# A nanobody against the helical face of a Corynebacterium isochorismatase

The surface this nanobody covered was mostly helical, with exposed methionine and aromatic side chains bordered by polar and charged ones. It belonged to a Corynebacterium isochorismatase, possibly just one domain of the protein.

Target sequence: MIEQARIIGDIATITDTNPESLSADTVLADHGLDSLRLMTLVEDWRAAGVEIDYYEMFSLRTLGEWLEHLNVEQG

Starting nanobody: QVQLQESGGGLVQPGGSLRLSCTASESSAEILMMGWYRQISGKERELVARIIIVFDKTDYSDSVKGRFTITRDNTKNTVYLQMNSLKRGDTAVYYCNALVDEGGAAFPIWGQGTQVTVSS

This is the structural model for those sequences.
Amino acid sequence: MIEQARIIGDIATITDTNPESLSADTVLADHGLDSLRLMTLVEDWRAAGVEIDYYEMFSLRTLGEWLEHLNVEQG
Amino acid sequence: QVQLQESGGGLVQPGGSLRLSCTASESSAEILMMGWYRQISGKERELVARIIIVFDKTDYSDSVKGRFTITRDNTKNTVYLQMNSLKRGDTAVYYCNALVDEGGAAFPIWGQGTQVTVSS
């Protein structure tokens, strides 16, 4: 299971930004989340036991979409 | 532009072996992952095996663990899928796949697919 606060915090950390600057409408690629950073986050979360598919995450654009997808996968 | 060239499919008896290969063309794009998906007739495409090149890590679906092995030849941008102990349920079209990064944007590319048929 992965909480929203961890998702937002990890994104802010890897993009070197303030978590308060992130909103559901934030387009993550425009906010500094390049391909390698995205893969790094997914791999870190997979290592923590989150079941994620890399290609599903690459198909999502916004933080809101990420939060919805990861909450649905967890249940 | 990266292009994928697949080979190695065919007809094999249950318990037999096949080896698939897939070569990515040279380009300025960076290849982040390479591997195979398969589509069993009437079903959605599913992961078989992949190498996450940037982390030097492999993924296998549970249905193929212990029977299939994916390896990479760095000198030719080629991955191989050794398929042993084949079963009728492995019959599918196998698609080589790569995730490529070009200019900061990552996207999947797919081969044409190669038929693997396990039948007596």

All structures and binding outcomes here came from computational prediction, and nothing was measured in the lab. Numbering runs sequentially along each chain, without an antibody scheme. Each mutant was built on the running best and compared with it.

## CDR2 and CDR3 around the methionine and tyrosines

The first mutation was F55Y, at a CDR2 phenylalanine that lay against target M39 and E43. Its predicted consequence was weaker binding. The model could not place the mutant confidently, so there were no new contacts to inspect. The added hydroxyl may have been awkward to accommodate.

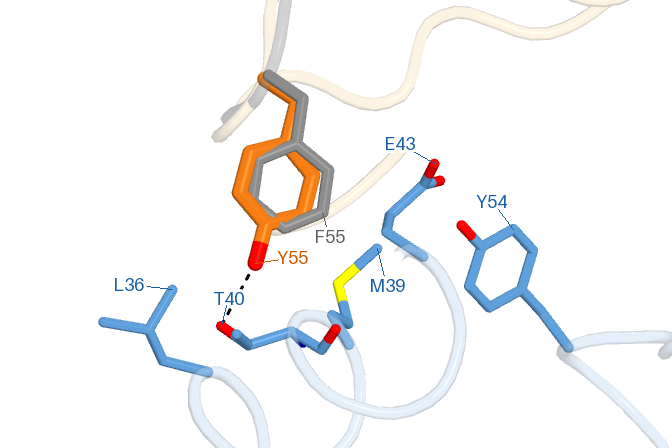
F55Y near target M39, T40 and E43, with the old side chain gray, the new one orange and target residues blue. These views use one predicted model apiece and draw its polar contacts as dashes; the description keeps to bonds found in a majority of the models.

I52F+F55I changed that phenylalanine together with binder I52, which touched target Y54. This mutant was predicted to lose affinity. It also had no reliable pose. Moving the aromatic ring plausibly spoiled the fit, but neither mutation could be blamed individually.

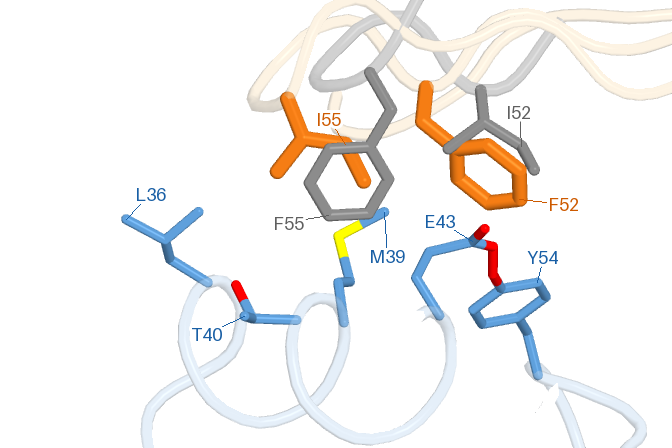
I52F+F55I with target L36, M39, T40, E43 and Y54.

L99A+V100I was in CDR3. Binder L99 touched target Y55 and F58 and made a backbone hydrogen bond to that tyrosine, while V100 had no lasting target contact. The model suggested a tighter binder, and the pair became the running best. A99 kept the hydrogen bond and tyrosine contact but let go of F58, and I100 made no steady contact. A large side chain seemed unnecessary at 99, though the contacts did not explain the gain.

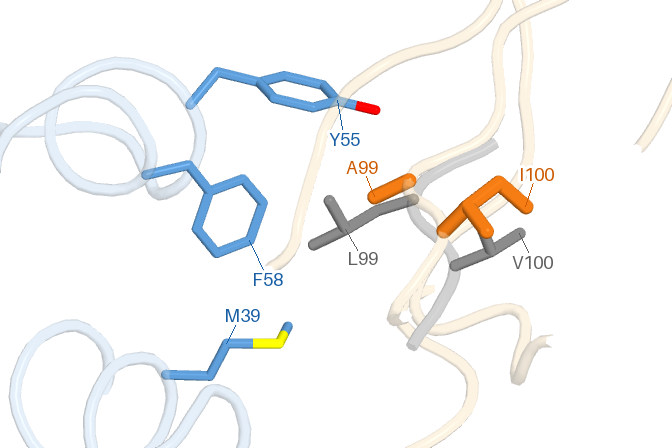
L99A+V100I with target M39, Y55 and F58.

F55Q replaced a ring that, in the running best, touched target M39, T40, E43 and Y54. Per the model, it probably lowered affinity. The glutamine hydrogen-bonded to T40 and still met E43, but lost M39 and Y54. One polar bond was apparently poor compensation for a broad nonpolar contact.

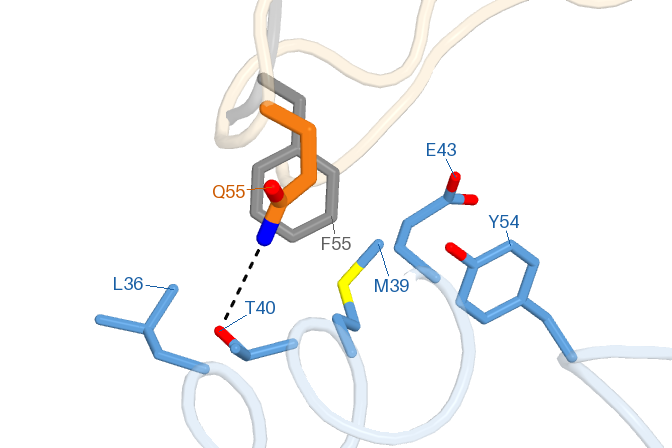
F55Q with target L36, M39, T40, E43 and Y54.

## CDR2 beside the charged edge

I52R put a charge where the binder's isoleucine rested against target Y54. Here, predicted binding worsened sharply. No trustworthy pose emerged. Although target E43 was nearby, a long, charged side chain probably fitted badly in this largely nonpolar spot.

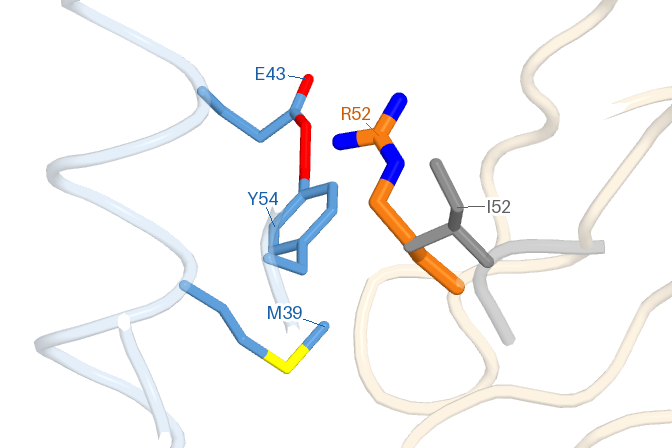
I52R with target M39, E43 and Y54.

K57N removed the binder lysine that formed a salt bridge with target E43. The mutant roughly kept its computed affinity and was not carried forward. Asparagine hydrogen-bonded to the same glutamate, suggesting that a neutral polar partner could suffice in this background.

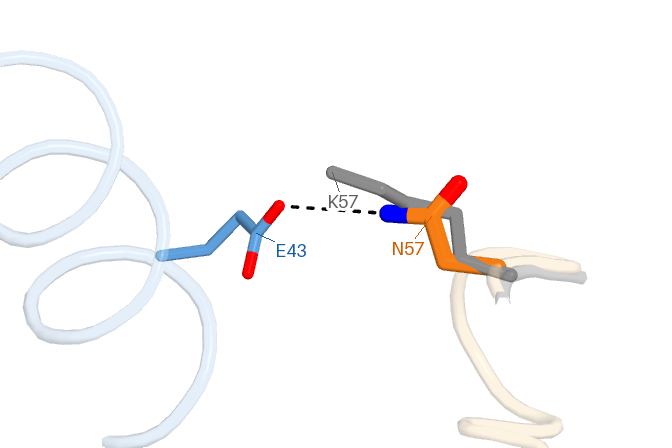
K57N with target E43.

I52L shifted the branch point of the side chain touching target Y54. It was predicted to make a tighter binder and became the running best. L52 contacted target E43 instead, and binder F55 gained target L36 while losing Y54. Binder M33 lost target M39, binder R50 lost its salt bridge to target D53, and binder D59 came near the like-charged E43. With so many shifts the cause was uncertain, but leucine may have let the loop settle more comfortably.

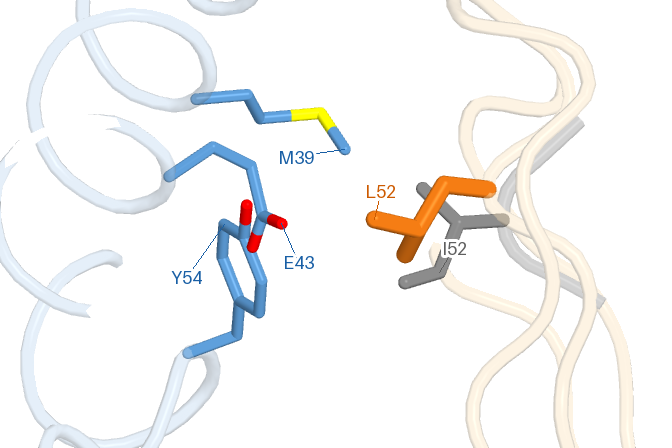
I52L with target M39, E43 and Y54.

K57N+D59Y changed both binder residues that formed salt bridges at this edge: K57 with target E43, and D59 with target R46. Each also sat near the other's like-charged partner. According to the model, the pair cut affinity heavily. The complex could not be modelled with confidence. K57N had been tolerated before I52L, which cast suspicion on D59Y or on losing both bridges together, but D59Y was never tested alone.

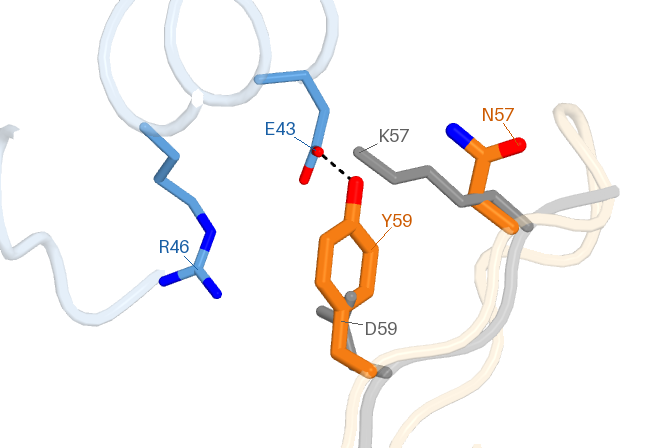
K57N+D59Y with target E43 and R46.

## The serine end of the patch and the outlying loops

In V54P+A106R, the binder's valine had touched target L36 and M39, and its alanine had touched target F58. Predicted binding improved, and both mutations joined the running best. P54 kept the valine's contacts, while R106 retained F58 and reached target S35 with a hydrogen bond. Binder M33 regained target M39, and binder L52 picked up target Y54. Proline may have steadied CDR2 and arginine may have widened the interface, but their contributions were not separated.

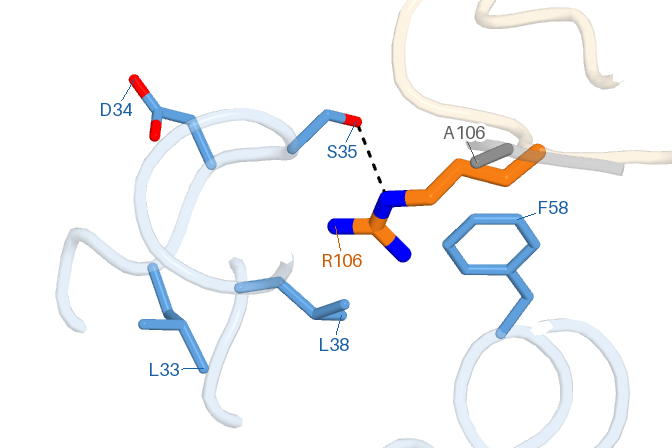
A106R with target L33, D34, S35, L38 and F58.

S28P+E102D altered a CDR1 and a CDR3 residue, neither in steady contact with the target. The mutant kept about the same predicted affinity and was set aside. Neither replacement engaged the target, which probably explained the indifference.

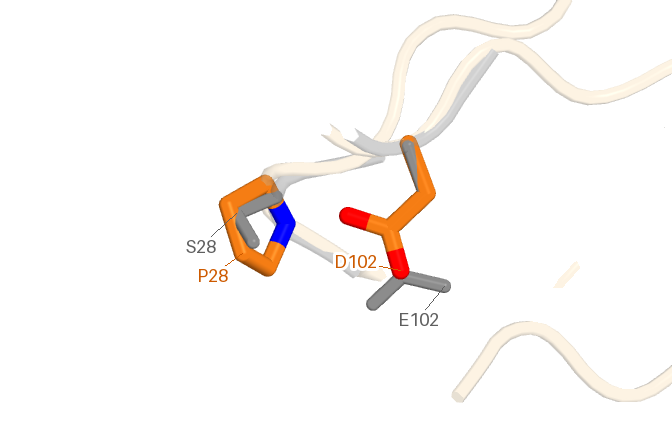
S28P+E102D, with no target residue close enough to draw.

E30S+A105I changed another two binder residues without lasting target contacts. The modelled binder was neither appreciably tighter nor looser, so the running best stood. Both positions stayed off the interface, where the extra nonpolar bulk of isoleucine presumably had nothing to cover.

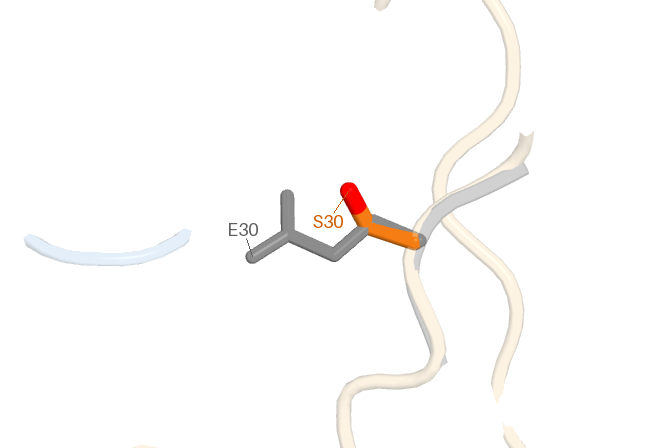
E30S, with no target residue close enough to draw.

S28P was then tried alone, again replacing a serine with no regular target partner. Per the model, it probably did not alter affinity, and it was not kept. The proline found no partner either, and any stiffening of CDR1 brought no evident benefit.

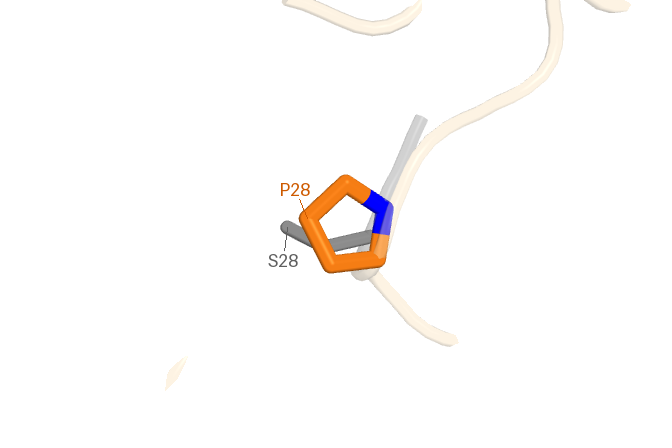
S28P, with no target residue close enough to draw.

R106V replaced the binder arginine that hydrogen-bonded to target S35 and lay against S35 and F58. Predicted binding held, and the running best kept its arginine. Valine touched only F58, while binder L32 lost target S35 and binder M33 lost target F58. The arginine's hydrogen bond therefore looked dispensable, a caution against crediting it for the earlier gain.

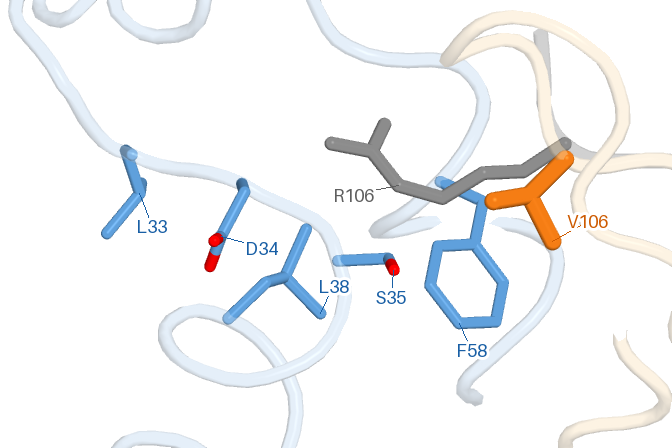
R106V with target L33, D34, S35, L38 and F58.

## CDR2 at the tyrosine, and the periphery

R50N+L52I changed two binder residues that touched target Y54. R50 also sat near the like-charged target R46, and L52 also met target M39 and E43. This mutant lost a great deal of predicted affinity. N50 made no steady contact and I52 touched only Y54, although binder L32 gained target F58. Lost packing probably outweighed any relief of charge repulsion. The result agreed with the earlier preference for leucine, but left the share due to R50N unknown.

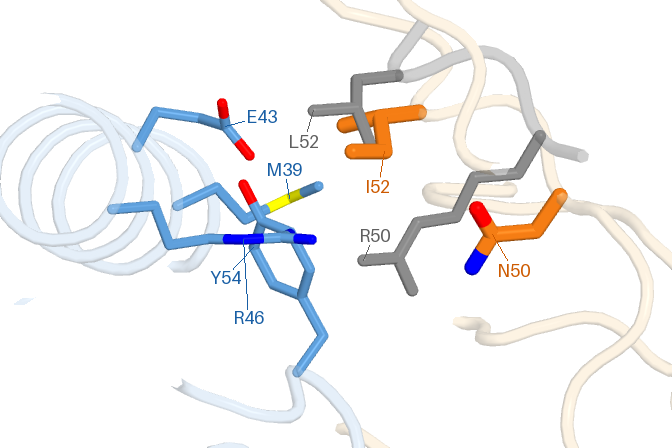
R50N+L52I with target M39, E43, R46 and Y54.

E30S+E102D changed two binder glutamates that had no persistent target contacts. It likely left the modelled binder about as tight as before, and was not adopted. The replacements also stayed clear of the target, so removing one charge and shortening another side chain seemed to matter little.

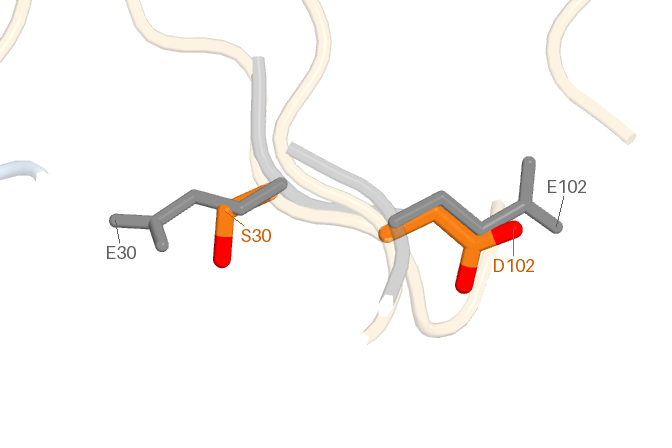
E30S+E102D, with no target residue close enough to draw.

S28P+A105I combined mutations at two binder positions that lacked stable target contacts. The model indicated essentially unchanged affinity, and the running best remained. Neither new residue engaged the target, consistent with the other mutants at these positions.

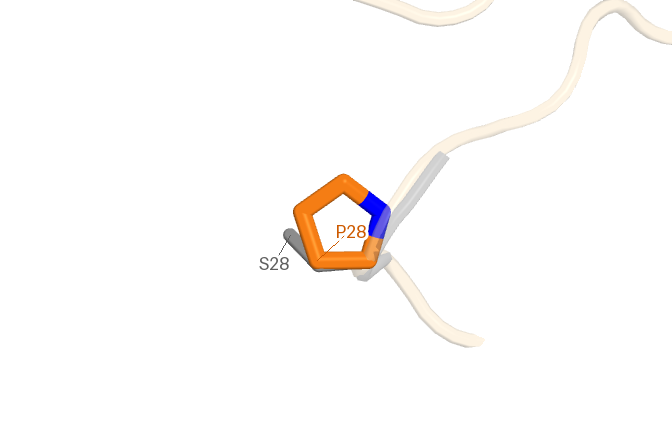
S28P, with no target residue close enough to draw.

## What this surface asked of a binder

The best design overall carried I52L+V54P+L99A+V100I+A106R. It was predicted to bind far better than the starting nanobody, with a confidently modelled interface.

Final nanobody: QVQLQESGGGLVQPGGSLRLSCTASESSAEILMMGWYRQISGKERELVARILIPFDKTDYSDSVKGRFTITRDNTKNTVYLQMNSLKRGDTAVYYCNAAIDEGGARFPIWGQGTQVTVSS

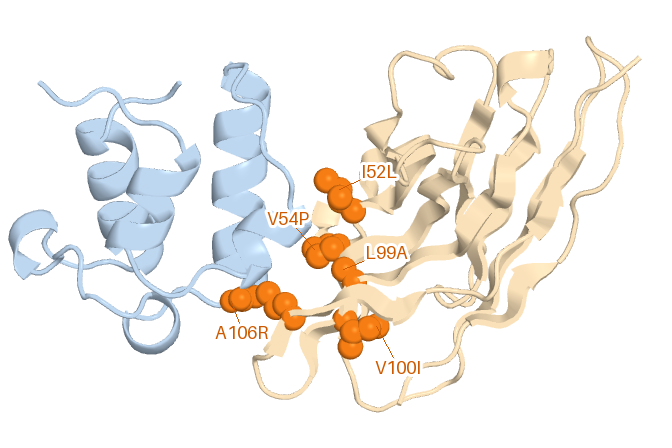
The final complex, with the target pale blue, the binder pale orange and the side chains that differ from the start as orange spheres.

The predictions favored nonpolar CDR2 side chains over target L36, M39 and Y54. That meant leucine at binder 52, phenylalanine at 55, and proline at 54, though proline arrived with another mutation. At the charged edge, they favored keeping binder R50 against target Y54 and binder D59 opposite target R46, both on evidence from double mutants. Binder 57 could meet target E43 with lysine or, in the one background where it was changed alone, asparagine.

Target Y55 was surrounded by binder M33, Y37, N97, A99 and P108, with hydrogen bonds from N97 and the backbone of A99. Binder L32 touched target S35 and M39, and binder D101 hydrogen-bonded to S35. Of these binder positions only 99 was varied, and a small side chain sufficed. Binder 106 covered target F58 with either arginine or valine.

The mutations tried at binder 28, 30, 102 and 105 offered no predicted gain. The predictions argued against arginine at 52, tyrosine or glutamine at 55, swapping the aromatic ring from 55 to 52, and the paired changes K57N+D59Y and R50N+L52I.